The target was acyl carrier protein from Paraburkholderia.

Target sequence: MIETAVQKAIALQFGLGDASVNLDAPLSEYDADSLDLVELVMTIEDELDIEIPDDEFGDITLGTKLAGLTGRKLVEIATKFKG

Starting nanobody, numbered sequentially along its chain: QVQLVESGGGLVQAGGSLRLSCAASGSGFEIKHAGWYRQAPGKERELVAAIFGASYANYADSVKGRFTISRDNAKNTVYLQMNSLKPEDTAVYYCNFFIRDTDGDYYQGERYWGKGTPVTVSS

Structure prediction before any mutation:
Amino acid sequence: MIETAVQKAIALQFGLGDASVNLDAPLSEYDADSLDLVELVMTIEDELDIEIPDDEFGDITLGTKLAGLTGRKLVEIATKFKG
Amino acid sequence: QVQLVESGGGLVQAGGSLRLSCAASGSGFEIKHAGWYRQAPGKERELVAAIFGASYANYADSVKGRFTISRDNAKNTVYLQMNSLKPEDTAVYYCNFFIRDTDGDYYQGERYWGKGTPVTVSS
Repeated sequence: MIETAVQKAIALQFGLGDASVNLDAPLSEYDADSLDLVELVMTIEDELDIEIPDDEFGDITLGTKLAGLTGRKLVEIATKFKG
Repeated sequence: QVQLVESGGGLVQAGGSLRLSCAASGSGFEIKHAGWYRQAPGKERELVAAIFGASYANYADSVKGRFTISRDNAKNTVYLQMNSLKPEDTAVYYCNFFIRDTDGDYYQGERYWGKGTPVTVSS
């Protein structure tokens, strides 16, 4: 499932256990930066066997801090490309 | 395998400029994104500039307008042009490439870090 893949990717990126990740929490709670986001996206692409176009990042990553971006938003984006 | 070589750091007077370079060597990979982090003594490491794709760049507020990140894809090299340097820019600067192996053995991307290059800005 897409939600599970995103939760797993966030857990792996930030060293969280297998506890469920709150998809509605801002990624900034993990001190995520825009390069953390890139790695998360690539992990999601690999898990779901999809490609997410780079211009999706331009709307999400304003500056080097992630302004309120959530795992839920990543689920929405991945759903667009999962076909 | 990928190795990162940083250069360009050193001591500079406030108001001066430095250009950092970070070159990735090796083959069989695709560089997706790159960035520069810095860590001052007693501080957390912070991302100061990142470049996505061909030309999308993001900057920390503290360096915006003074630092410019760029890349040369033919040389697998990323640059950080640092202008109008201030003493608070003093830190060790680390380049970071997010690299995706094109072979089947590495279907997830990995971060590769440079060893760091010290930058000291004197007042």

All structures and effects described here were predicted by a model, and none has been checked by experiment.

## Mutant 1

With N58H, Y59L, G109R and R111T, predicted affinity fell below that of the starting design. The model could not place this mutant reliably, so only the old contacts offered clues. Binder N58, in CDR2, had hydrogen-bonded to target T61 and G63, while R111, in CDR3, had formed salt bridges with target D36 and E39. Removing that positive charge may have been costly.

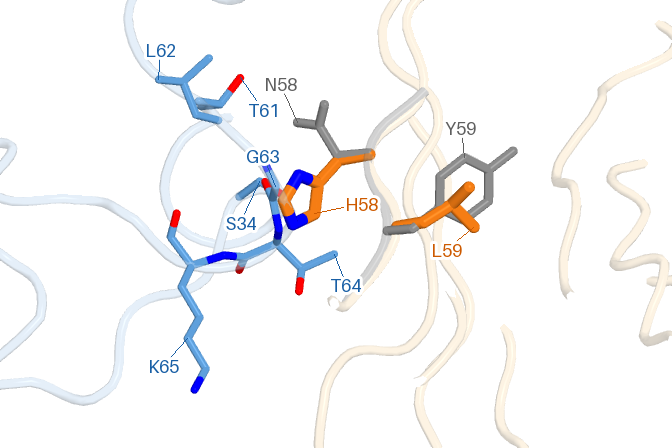
N58H and Y59L, laid onto the earlier pose near target T61, G63 and T64, with old side chains gray, new ones orange and target residues blue. The close-ups each come from a single predicted structure, whose polar contacts are dashed; the text goes by what most predictions agree on, which may be fewer bonds.

## Mutant 2

A34M, a single swap in CDR1, was predicted to weaken binding. The alanine had only grazed target L35, and the mutant had no dependable pose, leaving the loss unexplained.

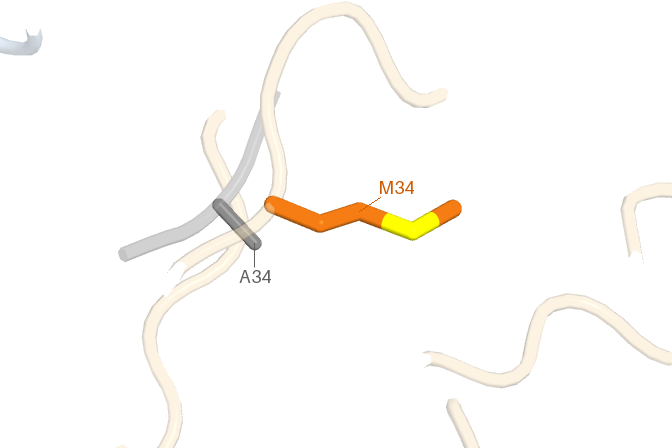
A34M, with no target residue close enough to draw.

## Mutant 3

The mutant carrying H33T, N96D, F98Y and G109F was less likely to bind, by the model, and its placement was uncertain. Binder H33 had rested against target L35 and V38, and F98 against E39 and M42. Shrinking the first and adding a hydroxyl to the second could have disturbed this largely nonpolar patch of helix.

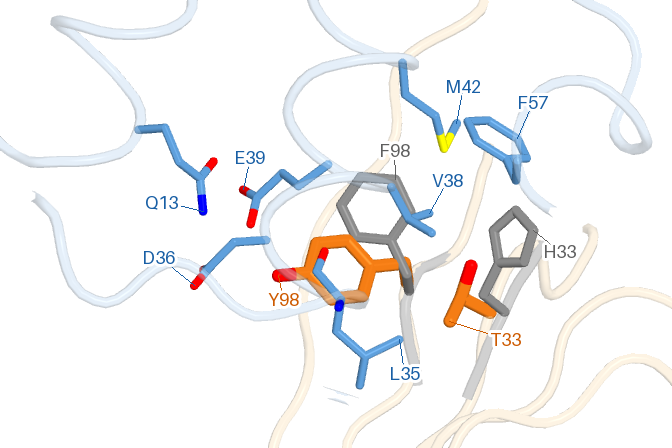
H33T and F98Y, laid onto the earlier pose near target L35, V38, E39 and M42.

## Mutant 4

F52L, Y56I, N58D and G109I together were predicted to stabilize the complex, and this mutant became the running best. In CDR2, L52 kept the contact with target V38 but left S34. Binder D58 now hydrogen-bonded to S34 and to the backbone of target G63 and T64, giving up the bonds to T61. A carboxylate is a good acceptor for hydroxyls and backbone amides.

Both isoleucines found partners where their predecessors had no steady ones: I56 met target G58, and I109 met M42. Elsewhere, binder K32 gained a salt bridge to target D54, and F98 reached target L35. Added nonpolar contact plausibly helped, though no single swap could be credited.

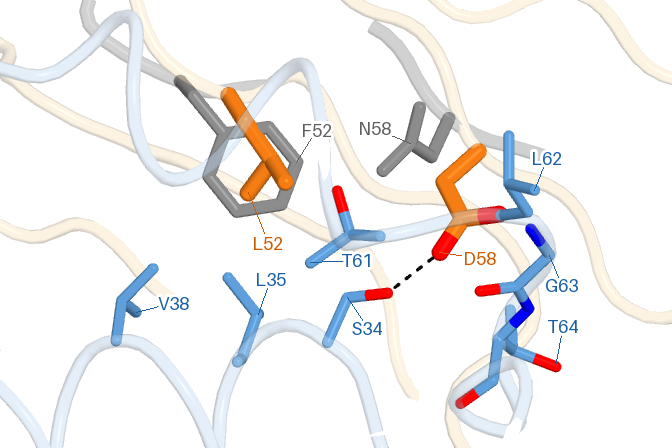
N58D and F52L near target S34, V38, G63 and T64.

## Mutant 5

K32Y was predicted to impair binding. The CDR1 lysine had formed a salt bridge with target D54. Tyrosine hydrogen-bonded to D54 and the backbone of I52 and lay against E51, but the nanobody sat in a different pose. These new contacts apparently did not make up for the lost charge or the old arrangement.

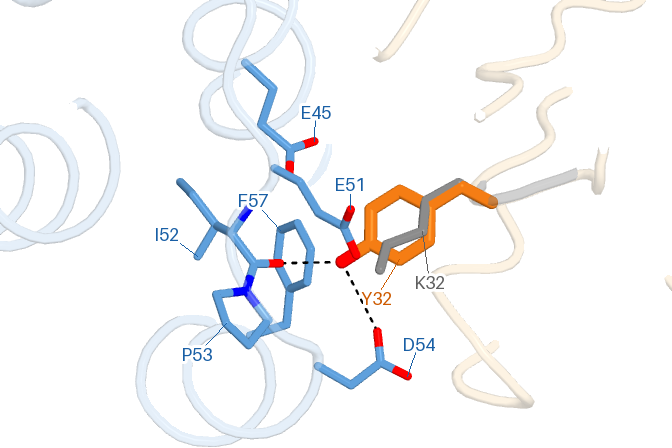
K32Y near target E51, I52 and D54, with the old binder laid onto the new pose.

## Mutant 6

Predicted affinity fell with K32A, I56G and I99L, and no trustworthy pose emerged. Alanine could not keep the salt bridge to target D54, and glycine removed the side chain that had met target G58. Either loss might have mattered; binder I99 had made no lasting contact.

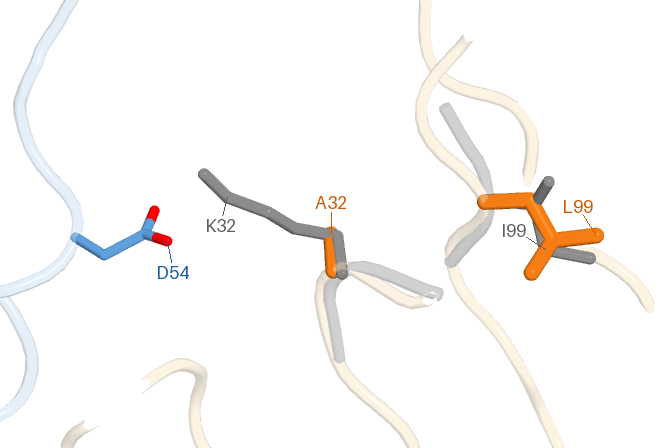
K32A and I99L, laid onto the earlier pose with target D54.

## Mutant 7

I56V, D58Q and Y107I were predicted to destabilize the complex, which the model could no longer position with confidence. Glutamine, longer than aspartate and neutral, may have suited the hydrogen bonds to target S34, G63 and T64 less well. The other swaps altered binder residues that had touched target G58 and E45.

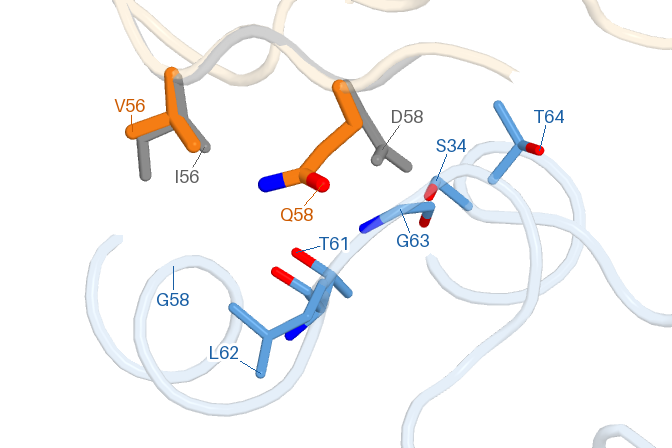
D58Q and I56V, laid onto the earlier pose near target S34, G58, G63 and T64.

## Mutant 8

A57T was predicted to strengthen binding and joined the running best. The CDR2 alanine had no steady partner, and threonine only brushed target L62, but the neighboring binder D58 now nestled against target S34. The benefit may therefore have been indirect, with the branched threonine helping to position the loop.

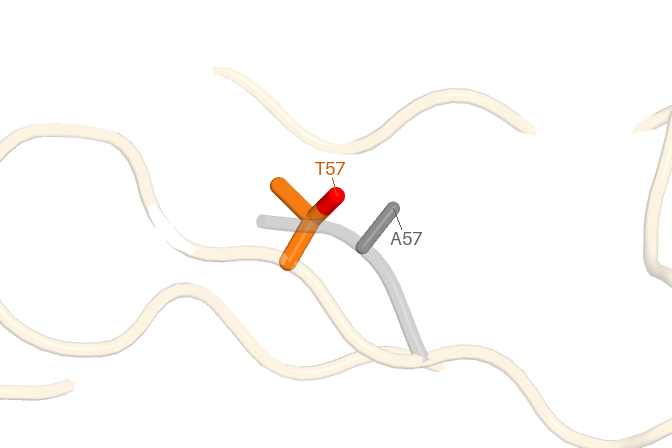
A57T, with no target residue close enough to draw.

## Mutant 9

After the CDR3 swaps Y107D, I109A and R111L, predicted affinity fell. Position 107 lost its hydrogen bond to target E45 and brought a negative charge near D46. A109 still touched target M42, and its backbone hydrogen-bonded to D46. L111 merely skimmed E39, whereas arginine had lain against target L35 and paired with both D36 and E39. Although binder R100 gained a salt bridge to D46, the loop probably matched this acidic surface less well overall.

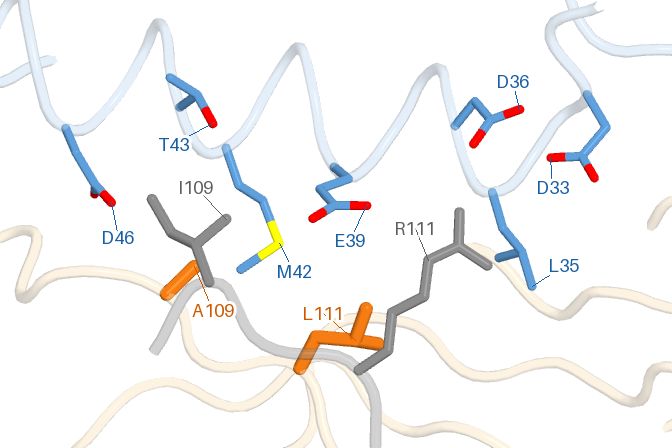
I109A and R111L near target L35, D36, E39, M42 and D46.

## Mutant 10

A34M, now made on the newer running best, was predicted to impair binding. Methionine, like alanine, made only glancing contact with target L35, while binder D58 lost its hydrogen bond to the backbone of target G63. That distant change offered at most a partial explanation.

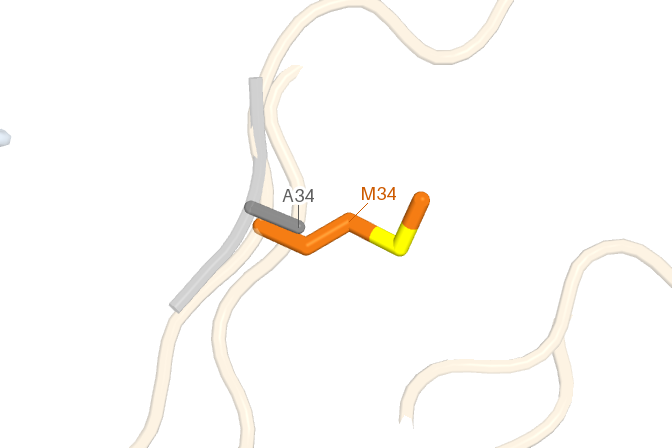
A34M in the newer background, with no target residue close enough to draw.

## Mutant 11

L52K, D58N, R100L and Y107K made the nanobody far less likely to bind, by the model. No reliable pose was found. Lysine put a charge where binder L52 had covered the nonpolar target V38, a plausible penalty. The mutant also changed the binder residues that had hydrogen-bonded to target S34, G63 and E45, so the cause could not be isolated.

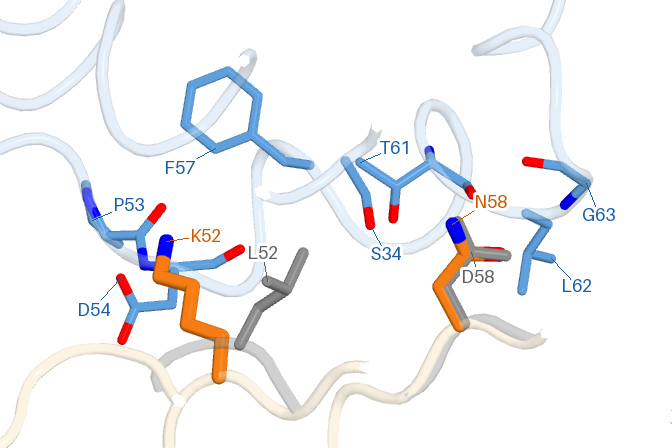
D58N and L52K, laid onto the earlier pose near target S34, D54, F57 and G63.

## Mutant 12

L52I, D58S and N96H were predicted to weaken binding. Binder I52 left target V38 for D54, F57, G58 and L62. S58 touched L62 but lost the hydrogen bonds to S34 and G63, while H96 settled against target L35. In the framework, Y37 and L47 both lost hold of target D33. The new contacts seemed a poor trade for the polar anchors around target D33 and S34.

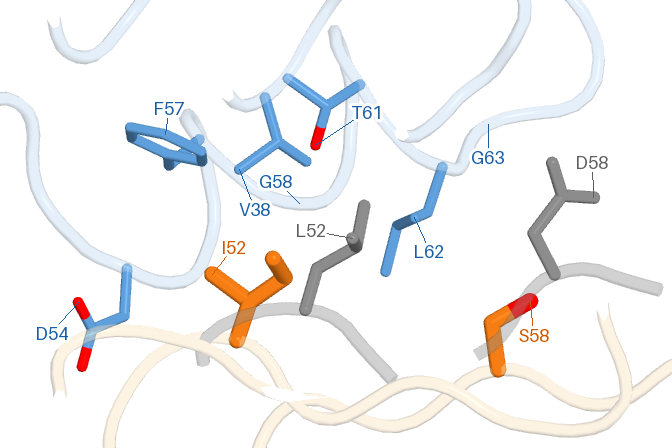
L52I and D58S near target V38, D54, F57, G58 and L62.

## Mutant 13

E30S left predicted affinity about the same and was not kept. Neither side chain at this CDR1 position engaged the target steadily. Binder D58 lost some close contact with target S34, apparently at little cost.

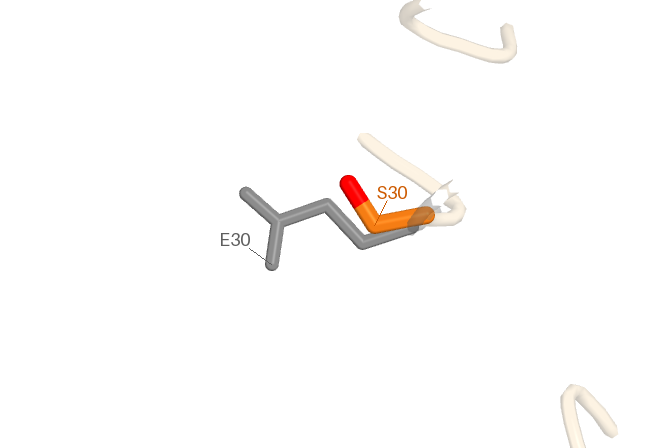
E30S, with no target residue close enough to draw.

## Mutant 14

With A34M, F98I and Y106S, predicted affinity rose, and all three entered the running best. In CDR3, I98 kept phenylalanine's contacts with target L35, E39 and M42 but released V38. Binder M34 remained marginal to the interface, and position 106 stayed out of it. R100 gained a salt bridge to target D46, while K32 lost its bridge to D54 and binder D58 its bond to G63.

The smaller isoleucine may have let CDR3 sit more comfortably, but the contacts did not settle the matter. A34M had twice lowered predicted affinity alone, so it either depended on its companions or was outweighed by them.

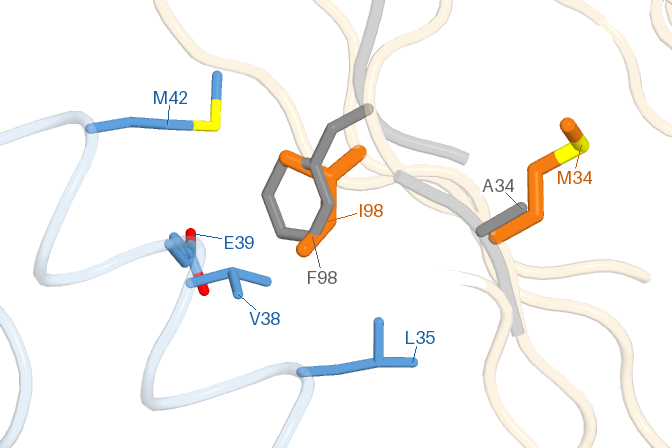
F98I and A34M near target L35, V38, E39 and M42.

## Mutant 15

I99V, D101V and T102Y had little effect on predicted binding and were dropped. Valine at 99 grazed target M42 just as isoleucine had, and the other two CDR3 positions found no steady partner before or after.

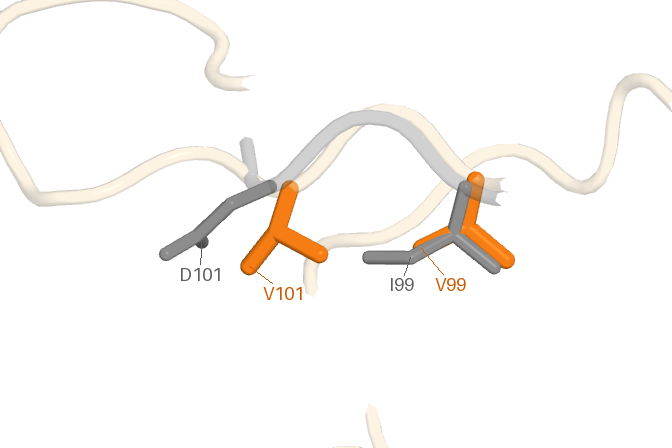
I99V and D101V, with no target residue close enough to draw.

## Mutant 16

On its own, D101V was predicted to destabilize the complex. Neither residue held any steady target contact, so the interface gave no explanation. The accompanying swaps in the previous mutant may have offset an effect within the loop.

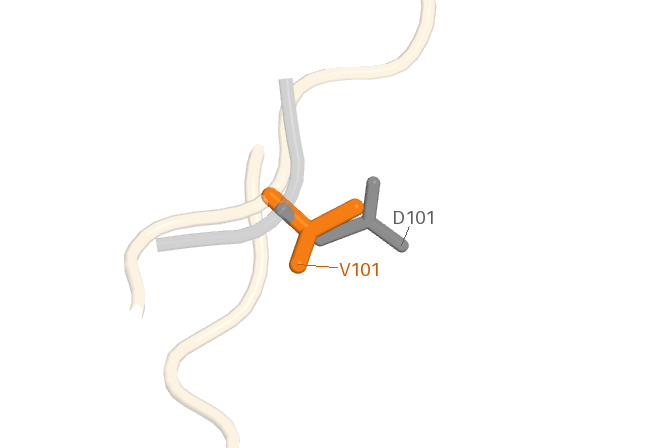
D101V, with no target residue close enough to draw.

## Mutant 17

Predicted affinity fell sharply with K32F, D58V, Y59T and R100H, and the pose became uncertain. Valine could not reproduce binder D58's hydrogen bond to target S34, and mostly neutral histidine was a poor substitute for R100's salt bridge to D46. Both K32 and R100 had also touched target M42. Losing several interactions at once may explain the size of the drop.

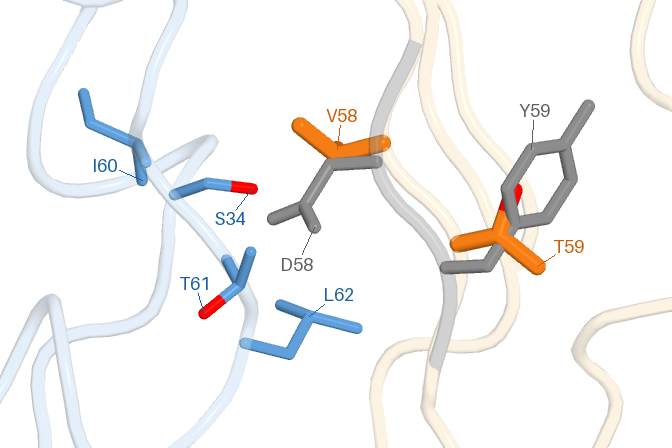
D58V and Y59T, laid onto the earlier pose near target S34, T61 and L62.

## Mutant 18

G35L was predicted to weaken binding greatly. The CDR1 glycine had lightly touched target L35, whereas the new leucine met target M42 in a different pose. Glycine probably left room for the target's leucine, and filling that space may have displaced the nanobody.

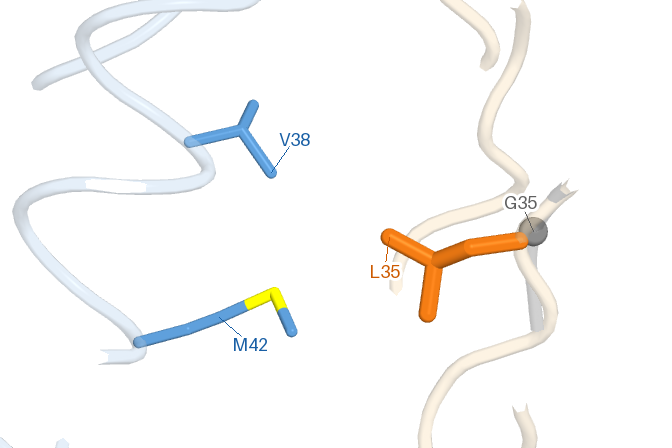
G35L near target V38 and M42, with the old binder laid onto the new pose.

## Mutant 19

I56W, I98L and Y107E yielded a mutant less likely to bind, by the model. Tryptophan added target D55 to the existing contacts with D54 and G58, and binder R111 gained a hydrogen bond to the backbone of target L35. However, L98 lost target M42, and E107 placed a negative charge near D46. Poorer nonpolar fit or charge repulsion could have outweighed the gains.

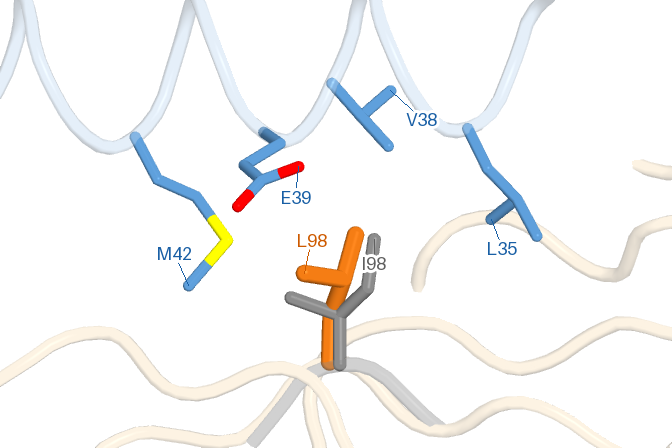
I98L near target L35, V38, E39 and M42.

## The final design

Mutant 14 was the best overall, carrying A34M, F52L, Y56I, A57T, N58D, F98I, Y106S and G109I. Its predicted binding was far stronger than that of the start, with moderate confidence in the modelled interface.

Final sequence: QVQLVESGGGLVQAGGSLRLSCAASGSGFEIKHMGWYRQAPGKERELVAAILGASITDYADSVKGRFTISRDNAKNTVYLQMNSLKPEDTAVYYCNFIIRDTDGDSYQIERYWGKGTPVTVSS

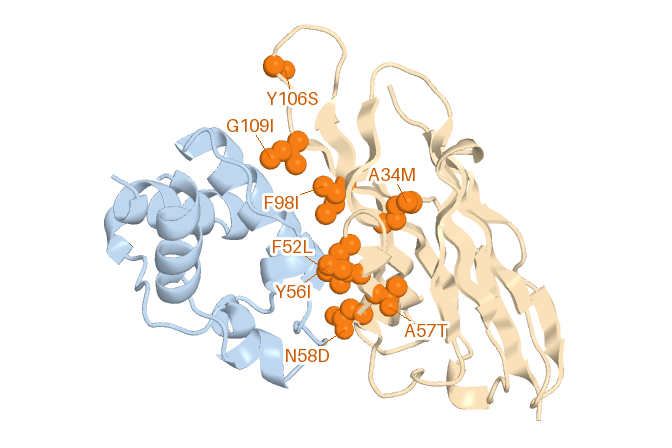
The whole final complex, with the target pale blue, the binder pale orange and side chains that differ from the start as orange spheres.

## What the target wanted

The predictions favored nonpolar cover for target L35, V38 and M42, supplied by binder L47, A50, L52, I98 and I109 with help from H33, while I56 reached target D54 and G58. Around this patch they favored positive charge, with R111 pairing with target D36 and E39, R100 pairing with D46, and lysine kept at binder position 32. Hydrogen bonds from binder Y37 to target D33 and from D58 to S34 completed the interface, and threonine was preferred to alanine at 57.

The clearest things to avoid were bulk at binder position 35 and tyrosine at 32, each tested alone. Evidence from combined swaps also argued, less directly, against replacing D58 or either arginine, putting a charge at 52, or adding an acid at 107 beside the target's own acidic residues.